User: The target is an RNA recognition motif (RRM) from Oceanospirillales.

Target sequence: MNIILAGFTSDVTEAELRELLSRYAEVDELEIIPGDLPEQTVAILTVEASNAEAHWVSRRLTGLYWHGHSLRAYVSLF

Starting nanobody, numbered sequentially along the chain: DVQLQASGGGSVQAGGSLRLSCVASQNIDNLIAIGWYRQVPGSQRERVALIYGSNLIYAGSVEGRFTISRDNAKNSIYLQMNNLKPEDSAVYYCRAYRRDTYWGQGTQVTVSS

Folding the sequences together gives this model.
Amino acid sequence: MNIILAGFTSDVTEAELRELLSRYAEVDELEIIPGDLPEQTVAILTVEASNAEAHWVSRRLTGLYWHGHSLRAYVSLF
Amino acid sequence: DVQLQASGGGSVQAGGSLRLSCVASQNIDNLIAIGWYRQVPGSQRERVALIYGSNLIYAGSVEGRFTISRDNAKNSIYLQMNNLKPEDSAVYYCRAYRRDTYWGQGTQVTVSS
């Protein structure tokens, strides 16, 4: 299952994200996708999870305040 | 379930051009992202170009030389590779992100000096 993580900026490292995410899910792969602006950076999280588990993880991450960022997480609807 | 079929690889001299194609079994608008990755033996796969929404992302080493594009009617993406260099030699893979992540089979690109 893929989860899209947003709400952080381009100064955030993969190591920092993996440290945070280890508290919420077992992440198989993490890919940081830059945008034109630093705040448009997202990460695609590949997790070995059911649809229900992935939605549960996304709910726990949404609204989390971390390193000065208010995070948002989404599971693809389709 | 996304099935991906990559093609268009081959051998070319440095400075030459190739066009890669990838056909997806899903409408591209139903994907989180789709793009091209490459691998030299003994190395990890690296991102070459990616379509994420309206954003096109390129590796620094190919920017200005490679162009990713899409044709929604054919459920296809393309990689136009111009001014090819020997360091561009690799197996090129199409990758799509949906609920899960999917890889196509590789297509070999060989650039001789």

Expert: All structures and effects here are predicted, and none rests on measured binding.

User: Does Ile32Tyr reduce the binder's affinity for the target?

Expert: Yes, it is predicted to reduce it sharply. The binder's Ile32, in CDR1, rests against the target's Ile4 and Ser76. With tyrosine there, no reliable binding pose emerges. The larger, rigid ring and its polar tip may not fit where an aliphatic side chain does, so isoleucine stays.

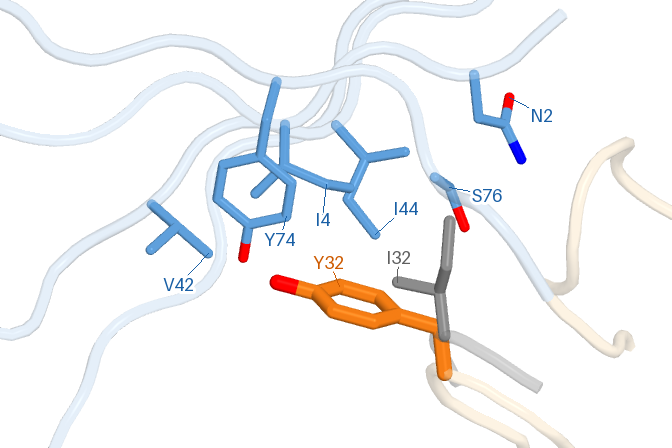
Ile32Tyr, with the old side chain in gray, the new one in orange and target residues, including Ile4 and Ser76, in blue. The close-ups each come from a single predicted structure, whose polar contacts are dashed; the text counts only contacts that most of the models share.

User: Estimate whether Arg99Phe improves, impairs or maintains binding.

Expert: It likely impairs it severely. Arg99, in CDR3, lies against the target's Met1 and pairs backbone to backbone with its Asn2. The phenylalanine variant cannot be placed with confidence. Its backbone could in principle make the same bond, so the wholly nonpolar side chain may be the difficulty.

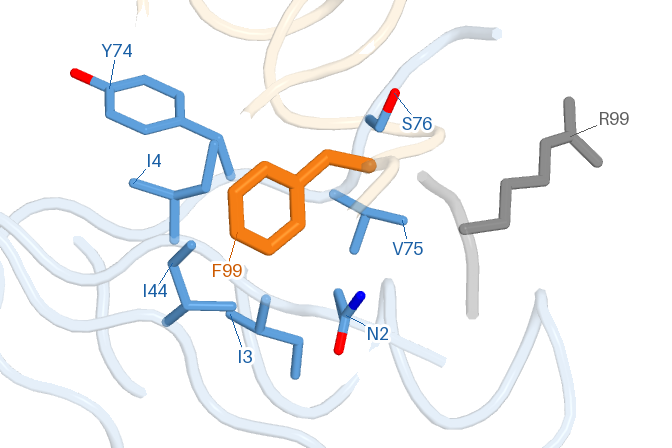
Arg99Phe laid onto the earlier design's pose, near target Asn2, Ile4 and Val75.

User: Say what Asn30Ser with Arg99Gly does to the interaction.

Expert: The pair is predicted to loosen it greatly. The binder's Asn30, in CDR1, only grazes the target's Phe78, while Arg99 holds the target's Met1 and Asn2. The variant has no dependable pose. Glycine removes a side chain and makes the loop more flexible, a plausible cause, but the two substitutions are not separated.

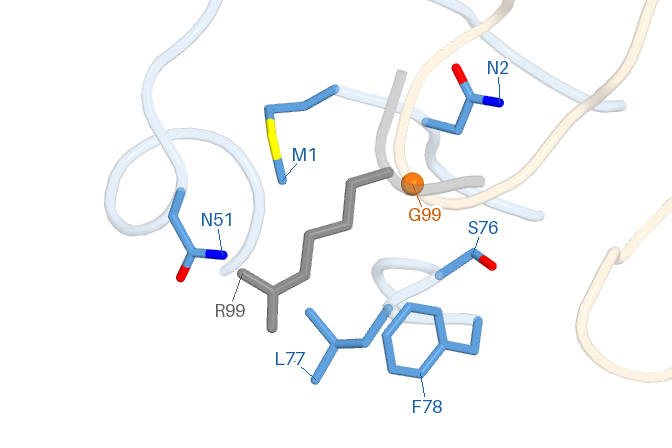
Arg99Gly beside target Met1, Asn2 and Phe78.

User: Can I order Thr101Val without worrying about losing binding?

Expert: No, binding likely drops a long way. Thr101, in CDR3, hydrogen-bonds to the target's Asn2, and with valine the modelled complex becomes uncertain. Valine is nearly the same shape but has a methyl in place of the hydroxyl, which suggests that the hydroxyl is what matters.

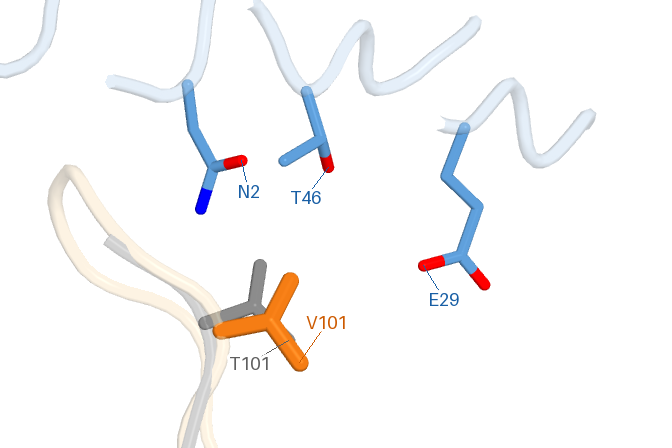
Thr101Val laid onto the earlier design's pose, near target Asn2, Glu29 and Thr46.

User: Assuming the Ile57Val variant were built, would it beat the best design so far?

Expert: Probably not; they are predicted to be about even. Ile57, in CDR2, touches the target's Ile33 and Pro34. Valine, one carbon shorter, reaches only Pro34, so the other contact seems dispensable. The substitution is not kept, and the starting design remains the best so far.

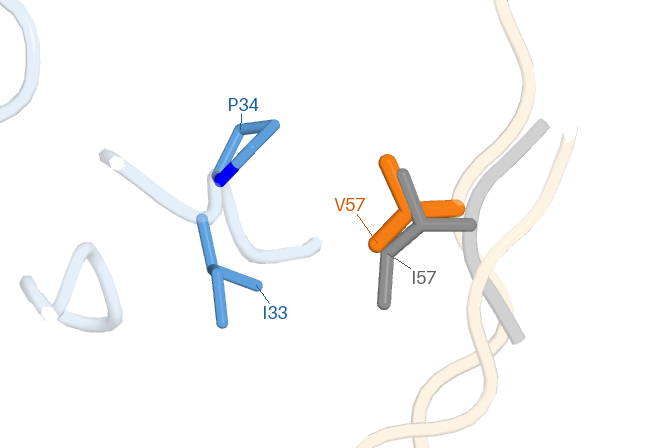
Ile57Val next to target Ile33 and Pro34.

User: Gain, loss or no change from Tyr52Leu with Arg98Lys?

Expert: A predicted loss. In CDR2, Tyr52 covers the target's Ile33 and Val42, whereas leucine meets only Ile33. In CDR3, Lys98 retains arginine's backbone hydrogen bond to target Asn2 and its contact with Phe78. The binder's Asn30 settles against that Phe78 too, but its Arg47 loses a hydrogen bond to the backbone of target Ile32, and its Ile57 leaves target Pro34. Thinner coverage of the hydrophobic patch may be responsible, though neither substitution is tested alone.

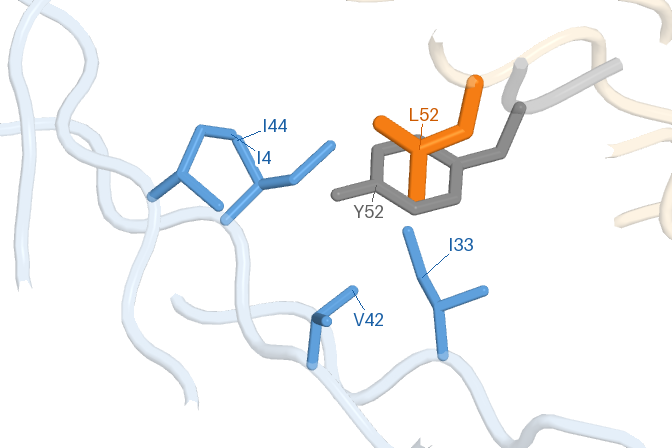
Tyr52Leu among target Ile4, Ile33, Val42 and Ile44.

User: Does Ala33Pro reduce the binder's affinity?

Expert: No, predicted affinity stays about as it is. Ala33, in CDR1, just brushes the target's Ile44, while proline's ring sits against both Ile4 and Ile44. The binder's Leu31, Leu50 and Tyr52 gain contacts with target Leu77, Glu31 and Ile4, respectively. However, the binder's Ile32 leaves target Ile4 and Ser76, and its Tyr37 stops resting on target Glu31. These shifts appear to cancel, and the step is not carried forward.

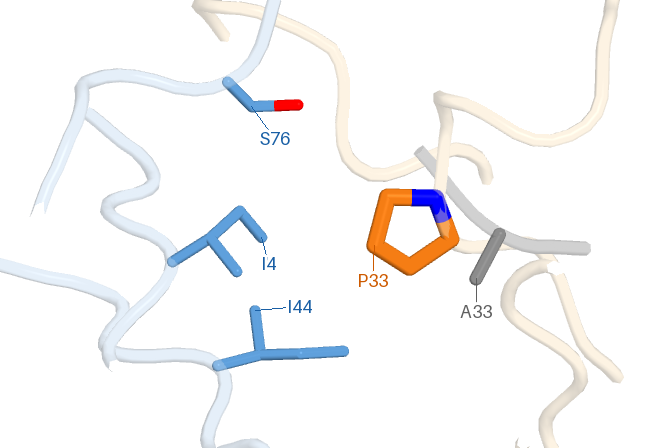
Ala33Pro near target Ile4, Ile44 and Ser76.

User: Estimate whether Arg95Lys improves, impairs or maintains binding.

Expert: It likely improves it. Arg95, in CDR3, forms salt bridges with the target's Glu29 and Glu31, and lysine preserves both. The binder's Tyr97 now also leans on target Glu31, and its Thr101 adds a hydrogen bond to target Thr46. Perhaps the slimmer side chain supplies the same charge while letting its neighbors settle closer. This becomes the best design so far.

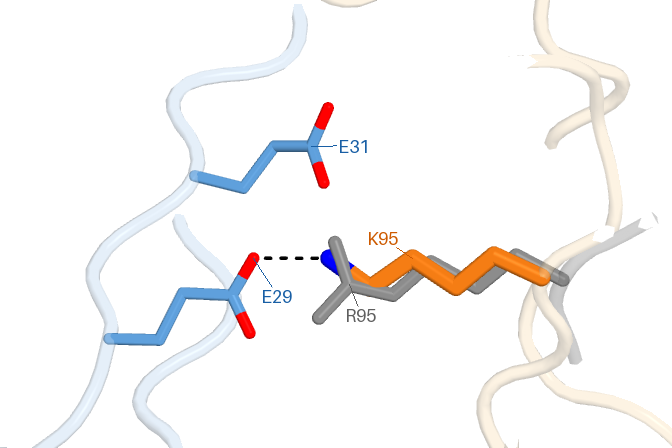
Arg95Lys facing target Glu29 and Glu31.

User: Say what Tyr52His with Thr101Ile does to the interaction.

Expert: It loosens the modelled interaction a great deal. The binder's His52 keeps target Ile33 but gives up Val42. Its Ile101 lies against target Glu29 and Thr46, without threonine's hydrogen bonds to Asn2 and Thr46. The binder's Arg99 and Asp100 also lose their bonds to the backbones of target Asn2 and Met1, although Arg99 finds one to the backbone of Phe78. The missing hydroxyl fits the Thr101Val result, but histidine may share the blame. Neither is kept.

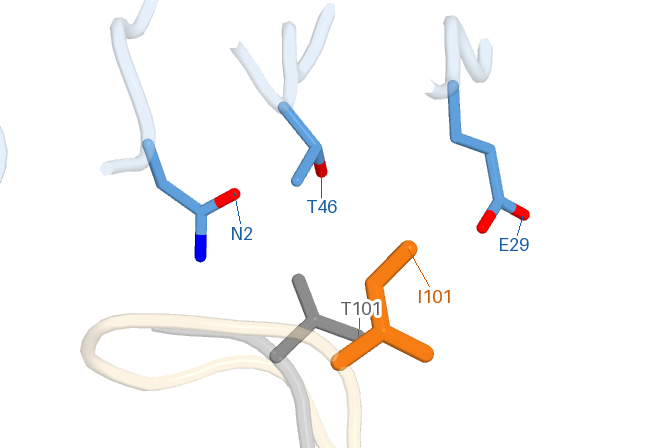
Thr101Ile beside target Asn2, Glu29 and Thr46.

User: Can I order Ala33Pro with Asp100Val without worrying about losing binding?

Expert: Going by the predictions, yes: binding should improve. The binder's Pro33 again meets target Ile4 and Ile44. In CDR3, Asp100 hydrogen-bonds to the target's Met1 and Asn2, which valine only skims. The binder's Leu31 and Ile32 gain target Leu77, and its framework Tyr37 gains a hydrogen bond to target Glu29. Lost are the binder's Ile32 contact with target Ser76, its Tyr37 packing against target Glu31 and its Arg47 bond to the backbone of target Ile32.

Removing a negative charge from a binder facing two glutamates could help. Still, proline alone was neutral before Lys95 arrived and valine is untested alone, so the credit belongs to the pair. Both join Lys95 in the best design so far.

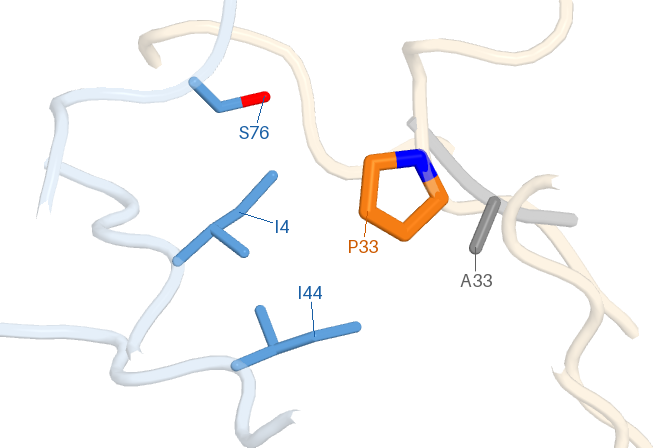
Ala33Pro with target Ile4, Ile44 and Ser76.

User: Assuming Ile57Asp and Arg99Gln were built in together, would that beat the best design so far?

Expert: Probably not; it is expected to fall far short. The binder's Ile57 rests on target Ile33 and Pro34, and its Arg99 now spans target Met1, Val75 and Phe78 while pairing with the Asn2 backbone. The variant yields no trustworthy pose. Aspartate brings charge to a nonpolar patch and glutamine shortens and neutralizes the arginine; either could be at fault.

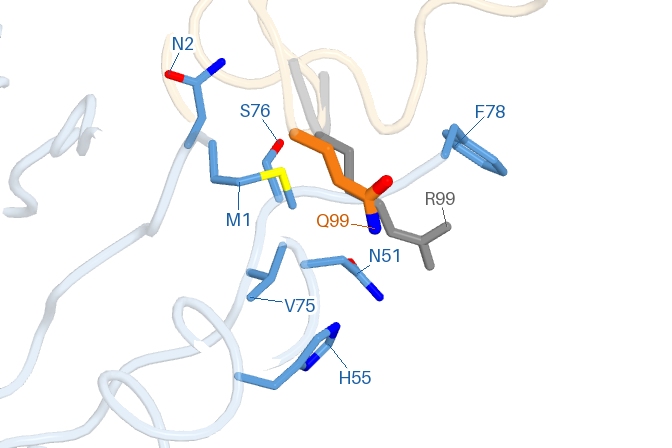
Arg99Gln laid onto the earlier design's pose, near target Met1, Asn2, Val75 and Phe78.

User: Gain, loss or no change from Tyr97Arg?

Expert: A large predicted loss. Tyr97, in CDR3, nestles among the target's Asn2, Glu29 and Ile44, hydrogen-bonds to Glu29 and uses its backbone to bond to Ser76. Arginine leaves the pose unresolved despite the nearby glutamates. A flexible cation apparently cannot replace the flat ring and its hydroxyl.

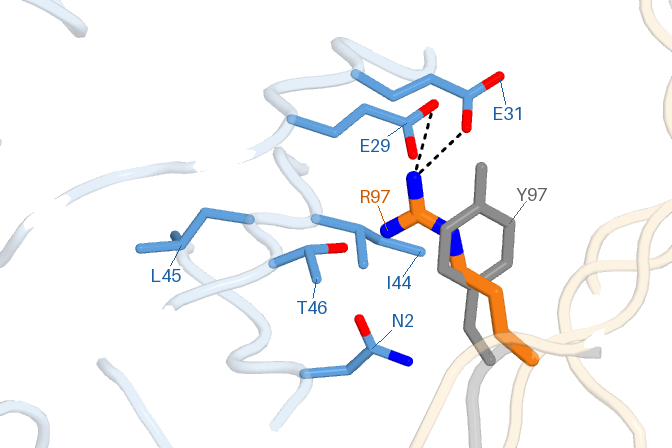
Tyr97Arg among target Asn2, Glu29, Glu31 and Ile44.

User: Does Lys95Leu reduce the binder's affinity?

Expert: Yes, the predicted drop is steep. In the best design so far, Lys95 makes a salt bridge with the target's Glu29. Leucine cannot, and no convincing pose is found. Since both arginine and lysine support a complex, this position seems to need a positive charge.

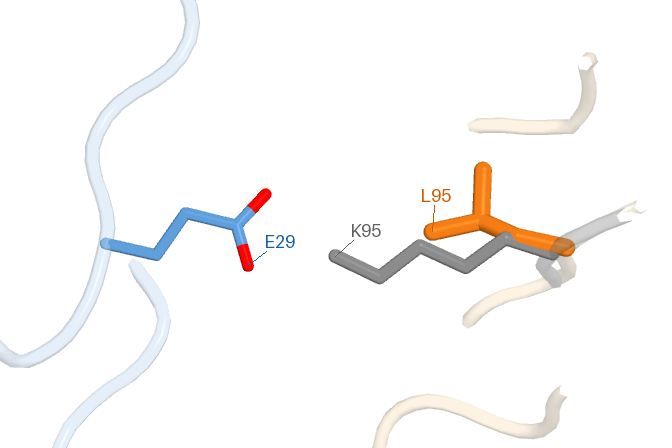
Lys95Leu laid onto the earlier design's pose, beside target Glu29.

User: Estimate whether Ser54Gln improves, impairs or maintains binding.

Expert: It likely maintains it. Ser54, in CDR2, has no lasting contact with the target, and the longer glutamine only just reaches the target's Asp36. The position appears too peripheral for this to matter, and serine stays.

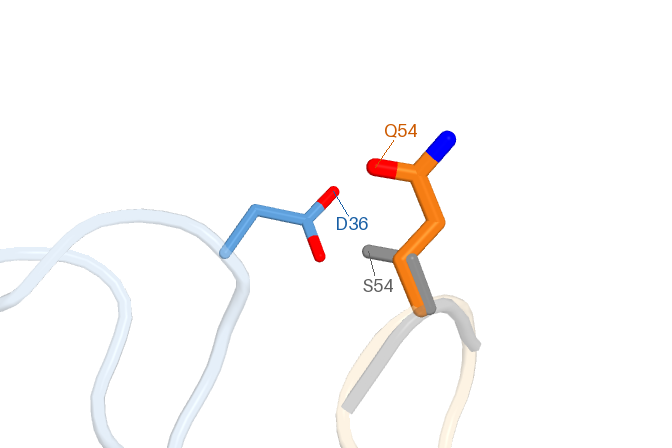
Ser54Gln near target Asp36.

User: Say what Tyr97Leu with Thr101Leu does to the interaction.

Expert: It is predicted to loosen it drastically. The binder's Tyr97 hydrogen-bonds to target Glu29 and its Thr101 to target Asn2. Two leucines remove both hydroxyls along with the aromatic ring, and the binder has no well-defined placement. This step cannot show how much each substitution costs.

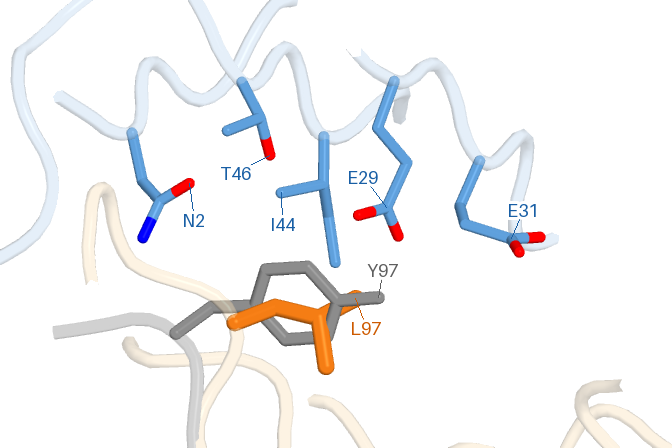
Tyr97Leu laid onto the earlier design's pose, near target Asn2, Glu29 and Ile44.

User: Can I order Ile32Leu without worrying about losing binding?

Expert: Yes, predicted binding should hold steady. The binder's Ile32 now touches target Leu77 and Phe78, and leucine retains only Phe78. The binder's Leu31 moves from Leu77 to Phe78, which its Arg99 lets go. An aliphatic side chain of the same size seems acceptable where tyrosine earlier was not. With nothing gained, isoleucine stays.

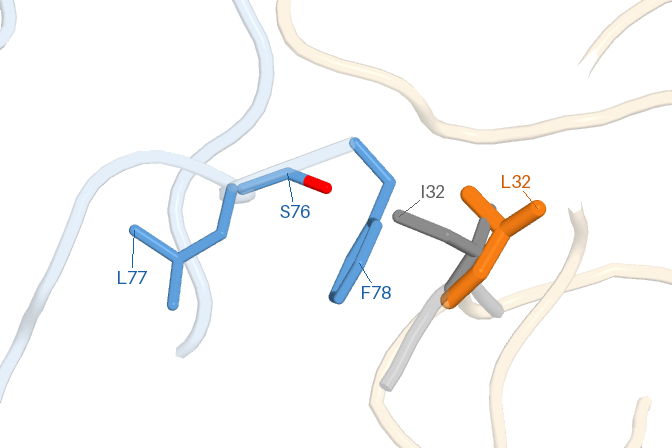
Ile32Leu beside target Ser76, Leu77 and Phe78.

User: Assuming the Arg99His variant were built, would it beat the best design so far?

Expert: Probably not; they come out about even in the predictions. Histidine keeps arginine's contacts with target Met1 and Phe78, drops Val75, and extends the backbone pairing from Asn2 to Ser76 and Leu77. The binder's Ile32 and Arg98 stop resting on target Phe78, though Arg98 bonds to its backbone. A ring is thus tolerated here, and histidine's polarity may distinguish it from phenylalanine, although that was tried in an earlier design. Arginine is retained.

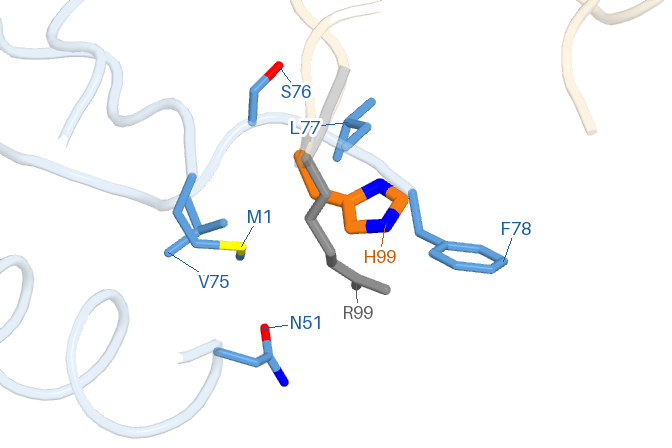
Arg99His near target Met1, Ser76, Leu77 and Phe78.

User: Gain, loss or no change from Tyr97Leu alone?

Expert: A heavy predicted loss. Leucine has neither tyrosine's hydroxyl for target Glu29 nor its broad ring for target Asn2 and Ile44, and no credible pose results. This substitution is enough to sink the design even with Thr101 intact, so hydrophobicity alone seems insufficient here.

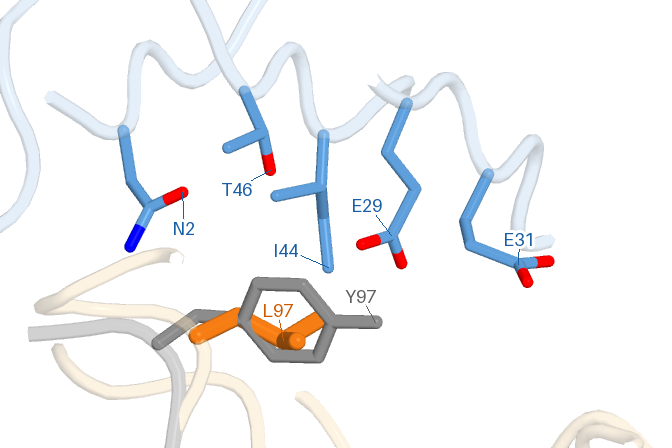
Tyr97Leu laid onto the earlier design's pose, among target Asn2, Glu29, Glu31 and Ile44.

User: Does Tyr97Asn reduce the binder's affinity?

Expert: Yes, it is expected to reduce it greatly. Asparagine still touches target Asn2 and Ile44, keeps the backbone bond to Ser76 and adds a hydrogen bond to Asn2, but no longer reaches Glu29. The binder's Tyr37 loses its hydrogen bonds to target Glu29 and Glu31, and its Ile32 leaves target Phe78, while its Arg98 gains a bond to that residue's backbone. Together with the arginine and leucine results, this suggests the site needs tyrosine's combination of ring and reach.

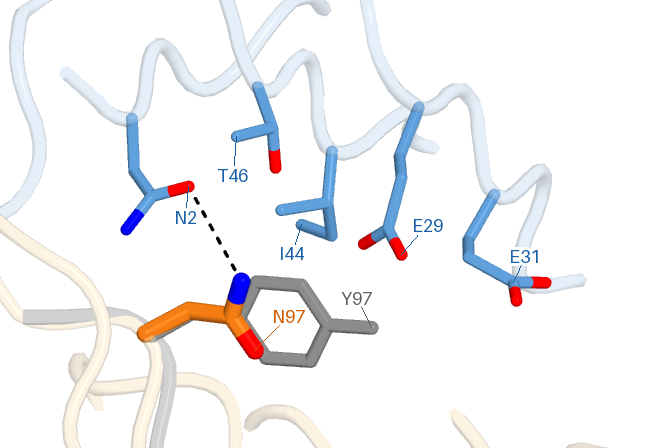
Tyr97Asn near target Asn2, Glu29 and Ile44.

User: Which design is best overall, and what does this target want from a binder?

Expert: The best carries Ala33Pro, Arg95Lys and Asp100Val. It is predicted to bind far better than the starting nanobody, with a confidently modelled interface.

Its sequence is: DVQLQASGGGSVQAGGSLRLSCVASQNIDNLIPIGWYRQVPGSQRERVALIYGSNLIYAGSVEGRFTISRDNAKNSIYLQMNNLKPEDSAVYYCKAYRRVTYWGQGTQVTVSS

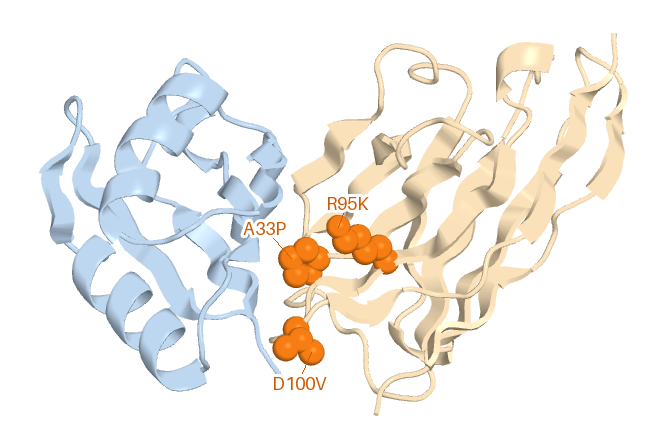
The whole final complex, with the target in pale blue, the binder in pale orange and side chains that differ from the start as orange spheres.

The predictions favor a CDR3 that answers the target's polar strand residues. That means a positive charge at binder position 95, preferably lysine, for target Glu29; tyrosine at 97 across target Asn2, Glu29 and Ile44; and threonine's hydroxyl at 101 for target Asn2. Arginine or histidine suits position 99, whose backbone pairs with that same Asn2. The binder's framework Tyr37 and Arg47 also engage the target's glutamates, though neither is varied.

Around that core, the predictions favor hydrophobic coverage: isoleucine or leucine at binder position 32 against target Phe78, and isoleucine or valine at 57 against target Pro34. The binder's Pro33 fits against target Ile4 and Ile44, but shows a benefit only alongside Val100 in the Lys95 design. Tyr52, over target Ile4 and Val42, is worth keeping, though its replacements are tested only in pairs. Binder position 54 accepts serine or glutamine.

The changes to avoid, by these predictions, are losing the charge at 95, replacing Tyr97, removing the hydroxyl at 101, and putting tyrosine at 32 or phenylalanine at 99.